# A nanobody against the bacterial glutaredoxin-like protein NrdH

The surface of NrdH covered by this nanobody (VHH) ran from a cysteine-bearing loop, across a neighbouring stretch of exposed backbone, to a helix carrying two phenylalanines.

Target sequence: MTAINIKSARVVIYTTLRCPHCQHLKRWLKRNKVPFLDFNVGKPGKMQKQFFEIGGQTVPLIVIGSNKFVGFNPNQLKKVLQREGLL

Starting nanobody: QVKLQQSGGGLVQPGGSLRLSCAASESLSSAIGAGWYRQAPGNQRELVATIERDGTLDYADSVKGRFTISRDNAKNTVYLQMNNLEPGDTAVYYCNLQRILRSGQVRFYWGQGTQVTVSS

The two are predicted to dock like this:
Amino acid sequence: MTAINIKSARVVIYTTLRCPHCQHLKRWLKRNKVPFLDFNVGKPGKMQKQFFEIGGQTVPLIVIGSNKFVGFNPNQLKKVLQREGLL
Amino acid sequence: QVKLQQSGGGLVQPGGSLRLSCAASESLSSAIGAGWYRQAPGNQRELVATIERDGTLDYADSVKGRFTISRDNAKNTVYLQMNNLEPGDTAVYYCNLQRILRSGQVRFYWGQGTQVTVSS
């Protein structure tokens, strides 16, 4: 797992604007009061380059500590967040 | 799994024209956006042009007025018409496709690259 620069949030997500699964993920995190950083990777730039460098191909991509998860699975995400003390 | 096959390109004199093609192995109807990027040796990959599903276009300032992106949905192909080429346009050109999957996730696909060389 590539190191991620996480300042105040322990959850980082990579998303695009026209991504239904990304929208569901953000709504779920907000509803559960989980802080997160949202890196938009829909167009070229620093965040898209970083996304591809860590092996990203599909959004949403969720990074929590050293773990990466592709897609939004609420049951799995809840378990990981509880284990990490974030939920 | 979508495959992107690029064609066109080659060696051209300054002031010349080339047309790049990027054929998708599946329908473009699920694509939310397509684009062309380029990378010269020693440089980062940069945006050249994009076309969204709704037809919205965007171009890098360096190519405005000279390059035109278009798509032909019947042929599942995205094009880049490059006119009035300059030595600074020399690069490997990559097409890109962003596709919404049935899950609601969005996946990025890249073509294999096409060399464009503008000799001074």

Numbering is sequential along each chain, not an antibody scheme. CDR3 supplied most of the starting contacts, hydrogen-bonding to the backbone of target G42, H21, V59 and Q57. CDR1 touched target R18, while the framework leaned on target P44 and F52.

All structures were predicted, and each effect came from comparing modelled interfaces, not from measurement. Every mutant was built on the best design so far and compared with it. Mutations always refer to the nanobody.

## CDR3 from the aromatic patch to the cysteine loop

F108R, in CDR3, ranked far worse. The phenylalanine had packed against target T16, V41, F51 and F52 while its backbone bonded to Q57. With arginine, no reliable complex was predicted, plausibly because a charged group is costly to bury in such a greasy patch.

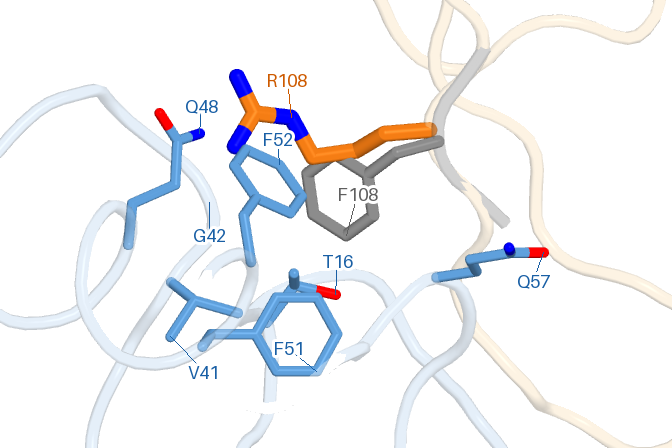
F108R laid onto the earlier pose near target V41, F51 and F52, with the old side chain gray, the new one orange and target residues blue. The close-ups each come from a single predicted structure, whose polar contacts are dashed; some don't hold up in repeat predictions, and the text doesn't count them.

G104Y underperformed in silico. The backbone bond to target H21 survived and the ring reached P20, but nanobody F108 lost touch with target T16. Glycine may permit a loop shape that tyrosine strains.

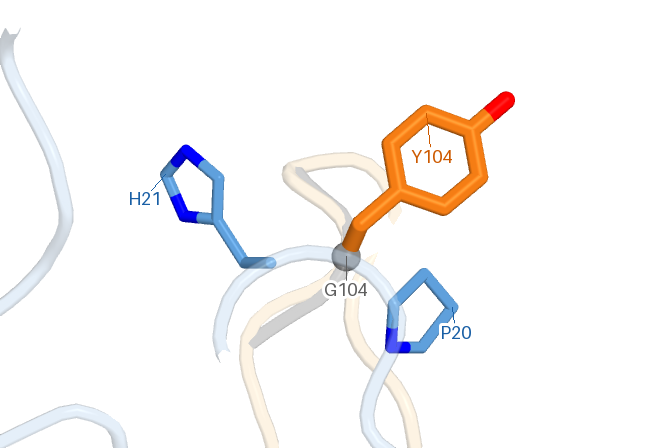
G104Y beside target P20 and H21.

S103N left the ranking about where it was. Serine had only grazed target H21, whereas the asparagine's backbone hydrogen-bonded to it. Framework contacts with target Q48 and P44 appeared while CDR3 contacts with G71 and T16 vanished, perhaps an even trade. The starting design stayed.

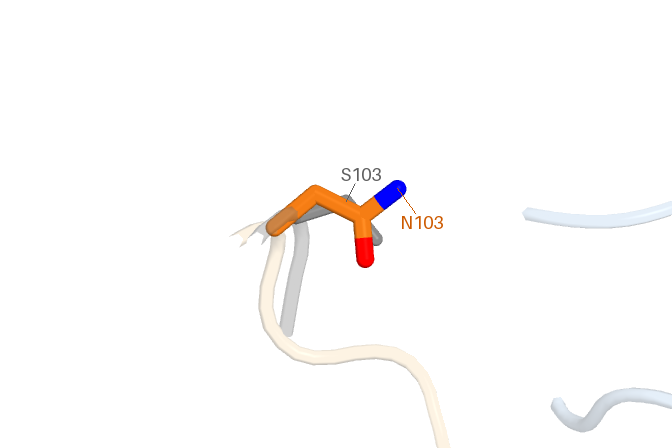
S103N, with no target residue close enough to draw.

Q105L/R107L ranked far worse. Nanobody Q105 had rested on target H21, T58 and G71, and R107 had hydrogen-bonded to target Q57. The double mutant had no dependable binding pose. Losing polar groups at a polar surface might explain that, but neither mutation could be singled out.

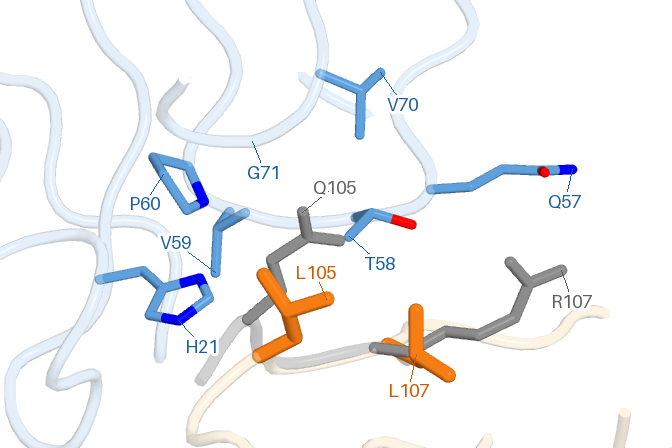
Q105L/R107L near target H21, Q57, T58 and G71.

## CDR1 and the CDR3 strand

I32E, in CDR1, was expected to help and became the best design so far. Isoleucine had merely packed against target R18, while glutamate formed a salt bridge with it, a likely source of the gain. The framework also shifted: nanobody Y37 left target P44 for Q48 and F52, and nanobody Q44 bonded to target E53. CDR3 lost its contacts with target G71 and T16.

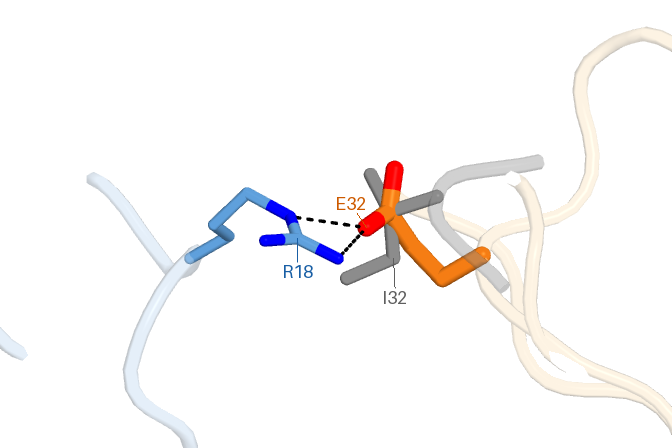
I32E next to target R18.

R107L on its own ranked worse. Leucine packed on target Q57 and T58 but could not replace arginine's hydrogen bond to Q57, and nanobody Q105 slipped off target T58. Packing alone seemed a poor substitute beside these polar residues.

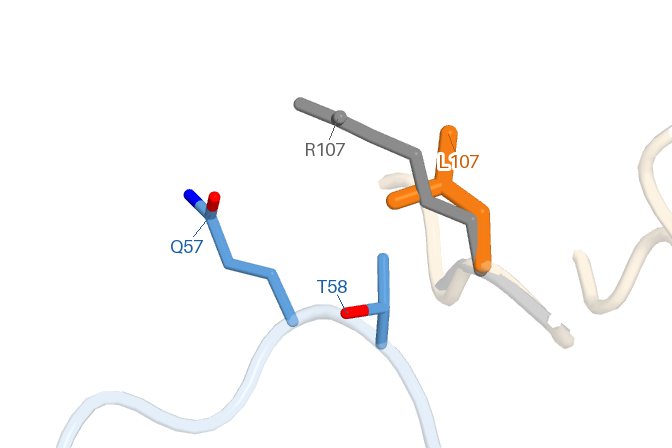
R107L beside target Q57 and T58.

I100T/F108R underperformed badly in silico. Nanobody I100 had lain against target R18, and F108 against V41, F51 and F52, but the mutant could not be placed with confidence. F108R had already done that alone, so little could be learned about I100T.

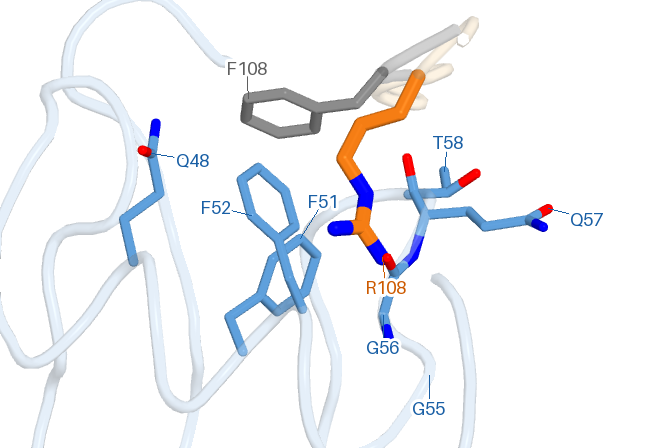
F108R from the double mutant, laid onto the earlier pose near target F51, F52 and Q57.

F108M was expected to hurt severely. Although methionine is hydrophobic, it too left the pose uncertain. Target V41, F51 and F52 apparently called for a flat, rigid ring rather than any oily side chain.

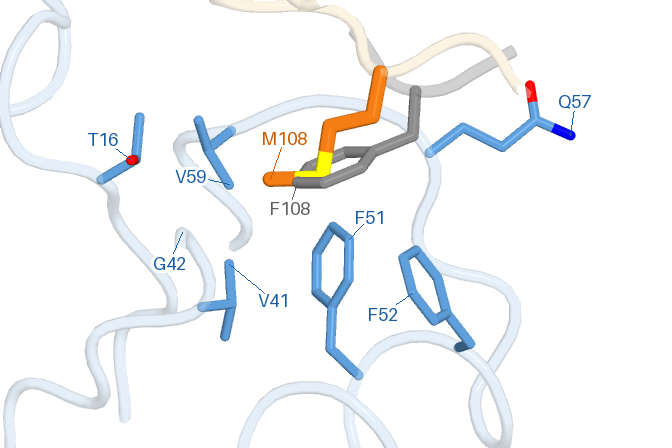
F108M near target V41, F51 and F52.

V106A ranked far better and was carried forward. Alanine gave up valine's packing on target V59 but kept the backbone bond to it and the contact with C19. Meanwhile nanobody I100 reached target P20, and Q105 regained target G71. Valine branches right beside the backbone, so removing that branch may have let the loop settle.

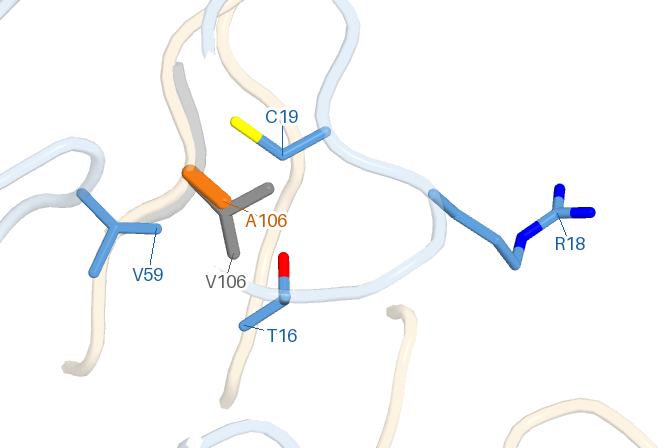
V106A near target C19 and V59.

G33S/S103N outperformed the best design so far in silico, and both mutations were kept. CDR1 position 33 made no lasting target contact before or after, and position 103 already had its backbone bond to target H21. The contacts did not explain the gain, and G33S was never tried alone.

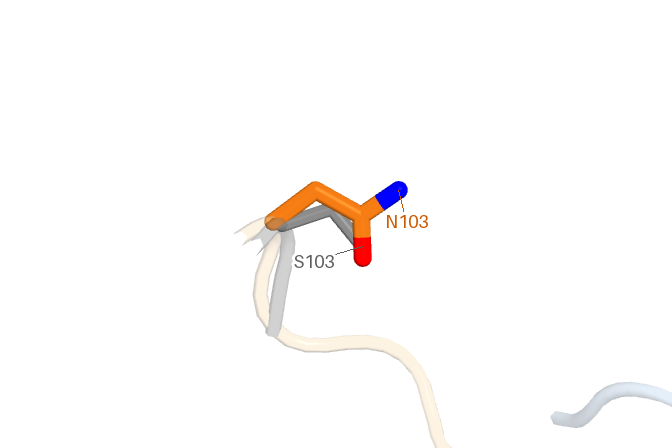
S103N from the double mutant, with no target residue near enough to show.

## The CDR3 side chains around target T58

I100L/Q105M ranked about the same and was not adopted. Leucine stayed on target R18 but lost P20. Methionine kept glutamine's contacts with target H21 and T58, exchanging G71 for V59 and P60. The packing seemed rearranged rather than improved.

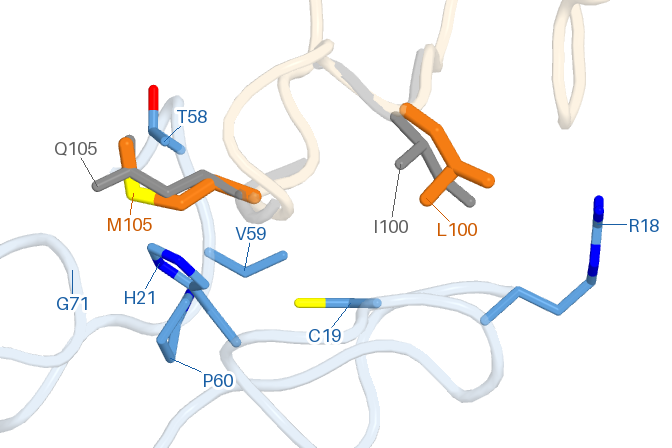
I100L/Q105M near target R18, H21, T58, V59 and P60.

R107N was expected to hurt. By this stage, arginine hydrogen-bonded to and packed on both target Q57 and T58, whereas the shorter asparagine held only T58. Together with the leucine result, this suggested that the position needed reach as well as polarity.

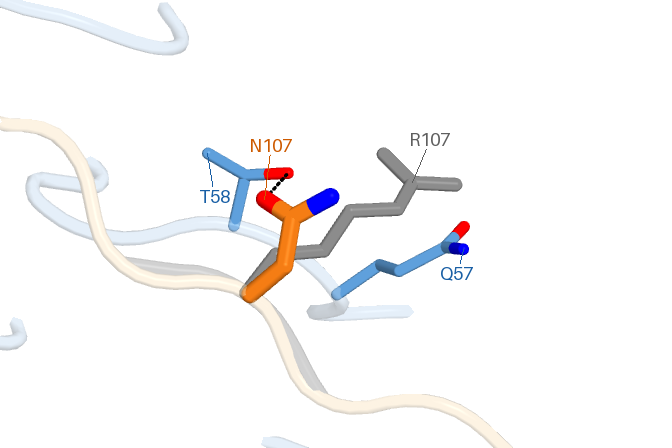
R107N next to target Q57 and T58.

Q105N/A106Q made little difference in silico and was set aside. N105 hydrogen-bonded to target H21 and stayed on T58 but lost G71. Q106 kept alanine's contacts, packed on target V59 and T16, and bonded to T16. However, nanobody R107 lost its hydrogen bonds to target Q57 and T58, possibly cancelling those gains. Position 106 evidently had room for a longer side chain, at least in this pairing.

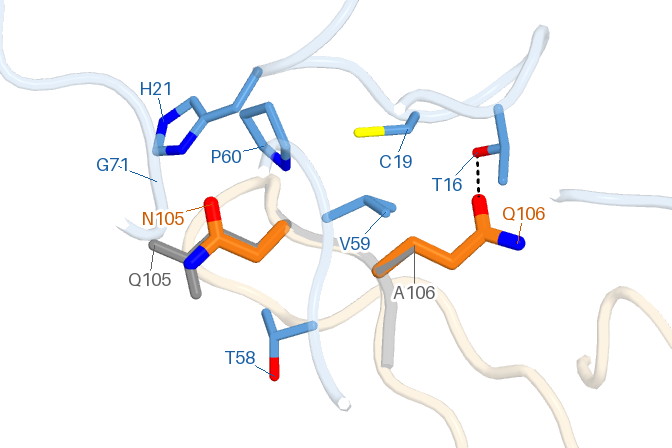
Q105N/A106Q near target T16, C19, H21, T58 and V59.

Q105M alone was expected neither to help nor to hurt. Methionine covered target H21, T58 and G71 as glutamine had, and added V70. The amide therefore looked dispensable, though glutamine was retained.

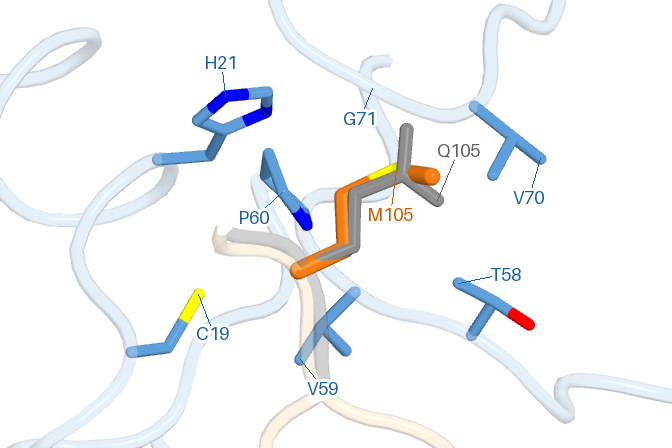
Q105M near target H21, T58, V70 and G71.

## The aromatic patch and the base of CDR3

F108Q ranked far worse. Phenylalanine's packing on target V41, F51 and F52 gave way to a complex that could not be modelled reliably. A neutral amide apparently suited this patch no better than a charge had.

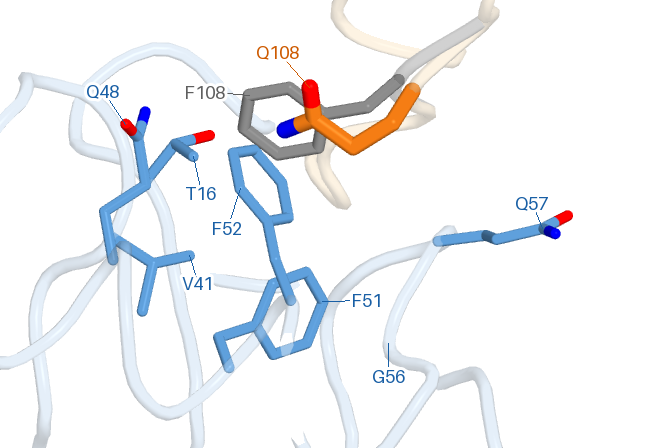
F108Q laid onto the earlier pose near target V41, F51 and F52.

E32N/F108H underperformed heavily in silico, again without a trustworthy pose. It removed both the charge that paired with target R18 and the phenyl ring that sat on V41, F51 and F52. Histidine's smaller, polar ring was the likelier culprit given the other results at 108, but the two effects were not separated.

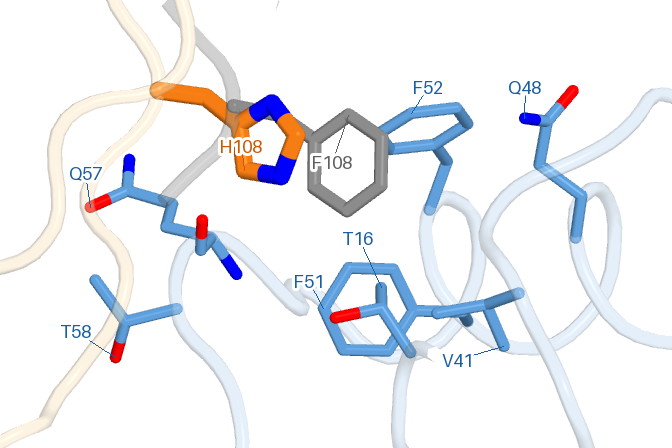
F108H from the double mutant, near target V41, F51 and F52.

Q98L ranked about level with the best design so far. Glutamine's hydrogen bond to the backbone of target G42 was replaced by leucine packing on T16, which suggested that the bond was not essential.

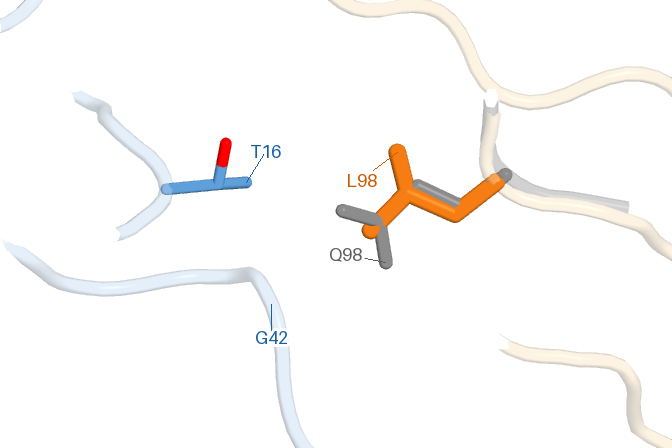
Q98L beside target T16 and G42.

Q98F had no clear effect in silico. The ring also gave up that hydrogen bond, but packed on target T16, G42 and V59, and nanobody F108 picked up target Q48. The extra packing brought no net benefit, so Q98 stayed.

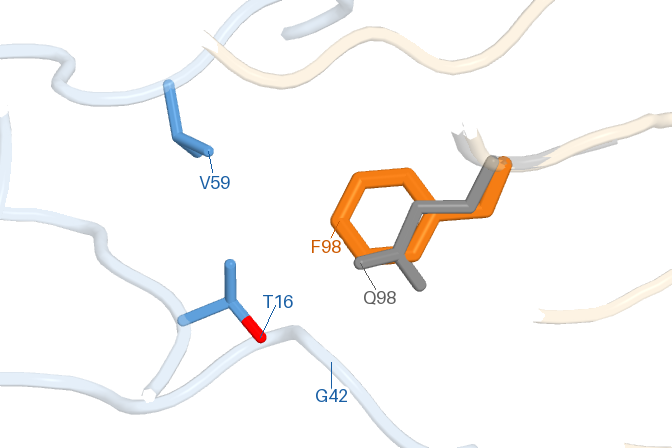
Q98F near target T16, G42 and V59.

Q98N/G104S was expected to hurt substantially. Asparagine lost the bond to target G42 and scarcely reached T16. Serine kept the backbone bond to target H21 and packed on P20 and H21, while nanobody I100 gained target C19. Position 98 may have been left with neither a bond nor packing, or the loop may have needed its glycine; the pair could not distinguish these explanations.

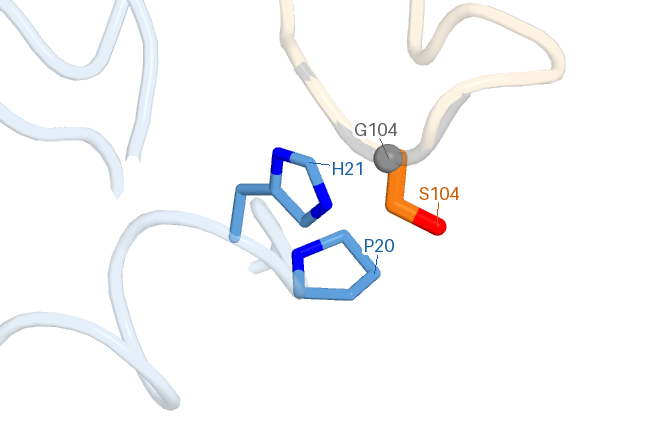
G104S from the double mutant, beside target P20 and H21.

## The whole interface

The best design overall carried I32E/G33S/S103N/V106A. It ranked far better than the starting nanobody, and its interface was predicted with confidence.

Final nanobody: QVKLQQSGGGLVQPGGSLRLSCAASESLSSAESAGWYRQAPGNQRELVATIERDGTLDYADSVKGRFTISRDNAKNTVYLQMNNLEPGDTAVYYCNLQRILRNGQARFYWGQGTQVTVSS

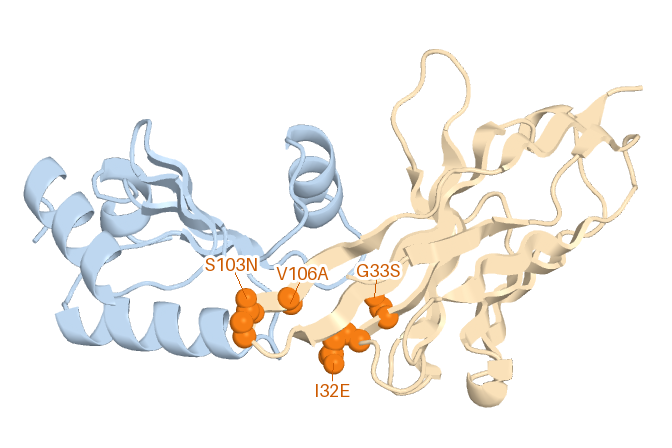
The final complex, with the target pale blue, the nanobody pale orange and side chains that differ from the start as orange spheres.

The predictions favored a CDR3 whose backbone bonded to target H21, V59 and Q57, with phenylalanine at nanobody position 108 seated on target V41, F51 and F52. Framework residues Y37 and W110 also packed on target F52, and nanobody L47 and T50 covered target P44. Every mutant that replaced F108 fared far worse, even with methionine.

The other preferences on the nanobody were an acidic residue at 32 facing target R18, a long hydrogen-bonding arginine at 107 for target Q57 and T58, and alanine rather than branched valine at 106, against target C19. S33 and N103 helped as a pair, for no visible reason. Position 98 tolerated leucine or phenylalanine, and 105 tolerated methionine, without any predicted gain.

The predictions argued against replacing F108, putting leucine or asparagine at 107, or giving up glycine at 104, although only tyrosine was tested alone there. Added contacts were a poor guide by themselves: the largest predicted improvement came from trimming a side chain while keeping its backbone bond.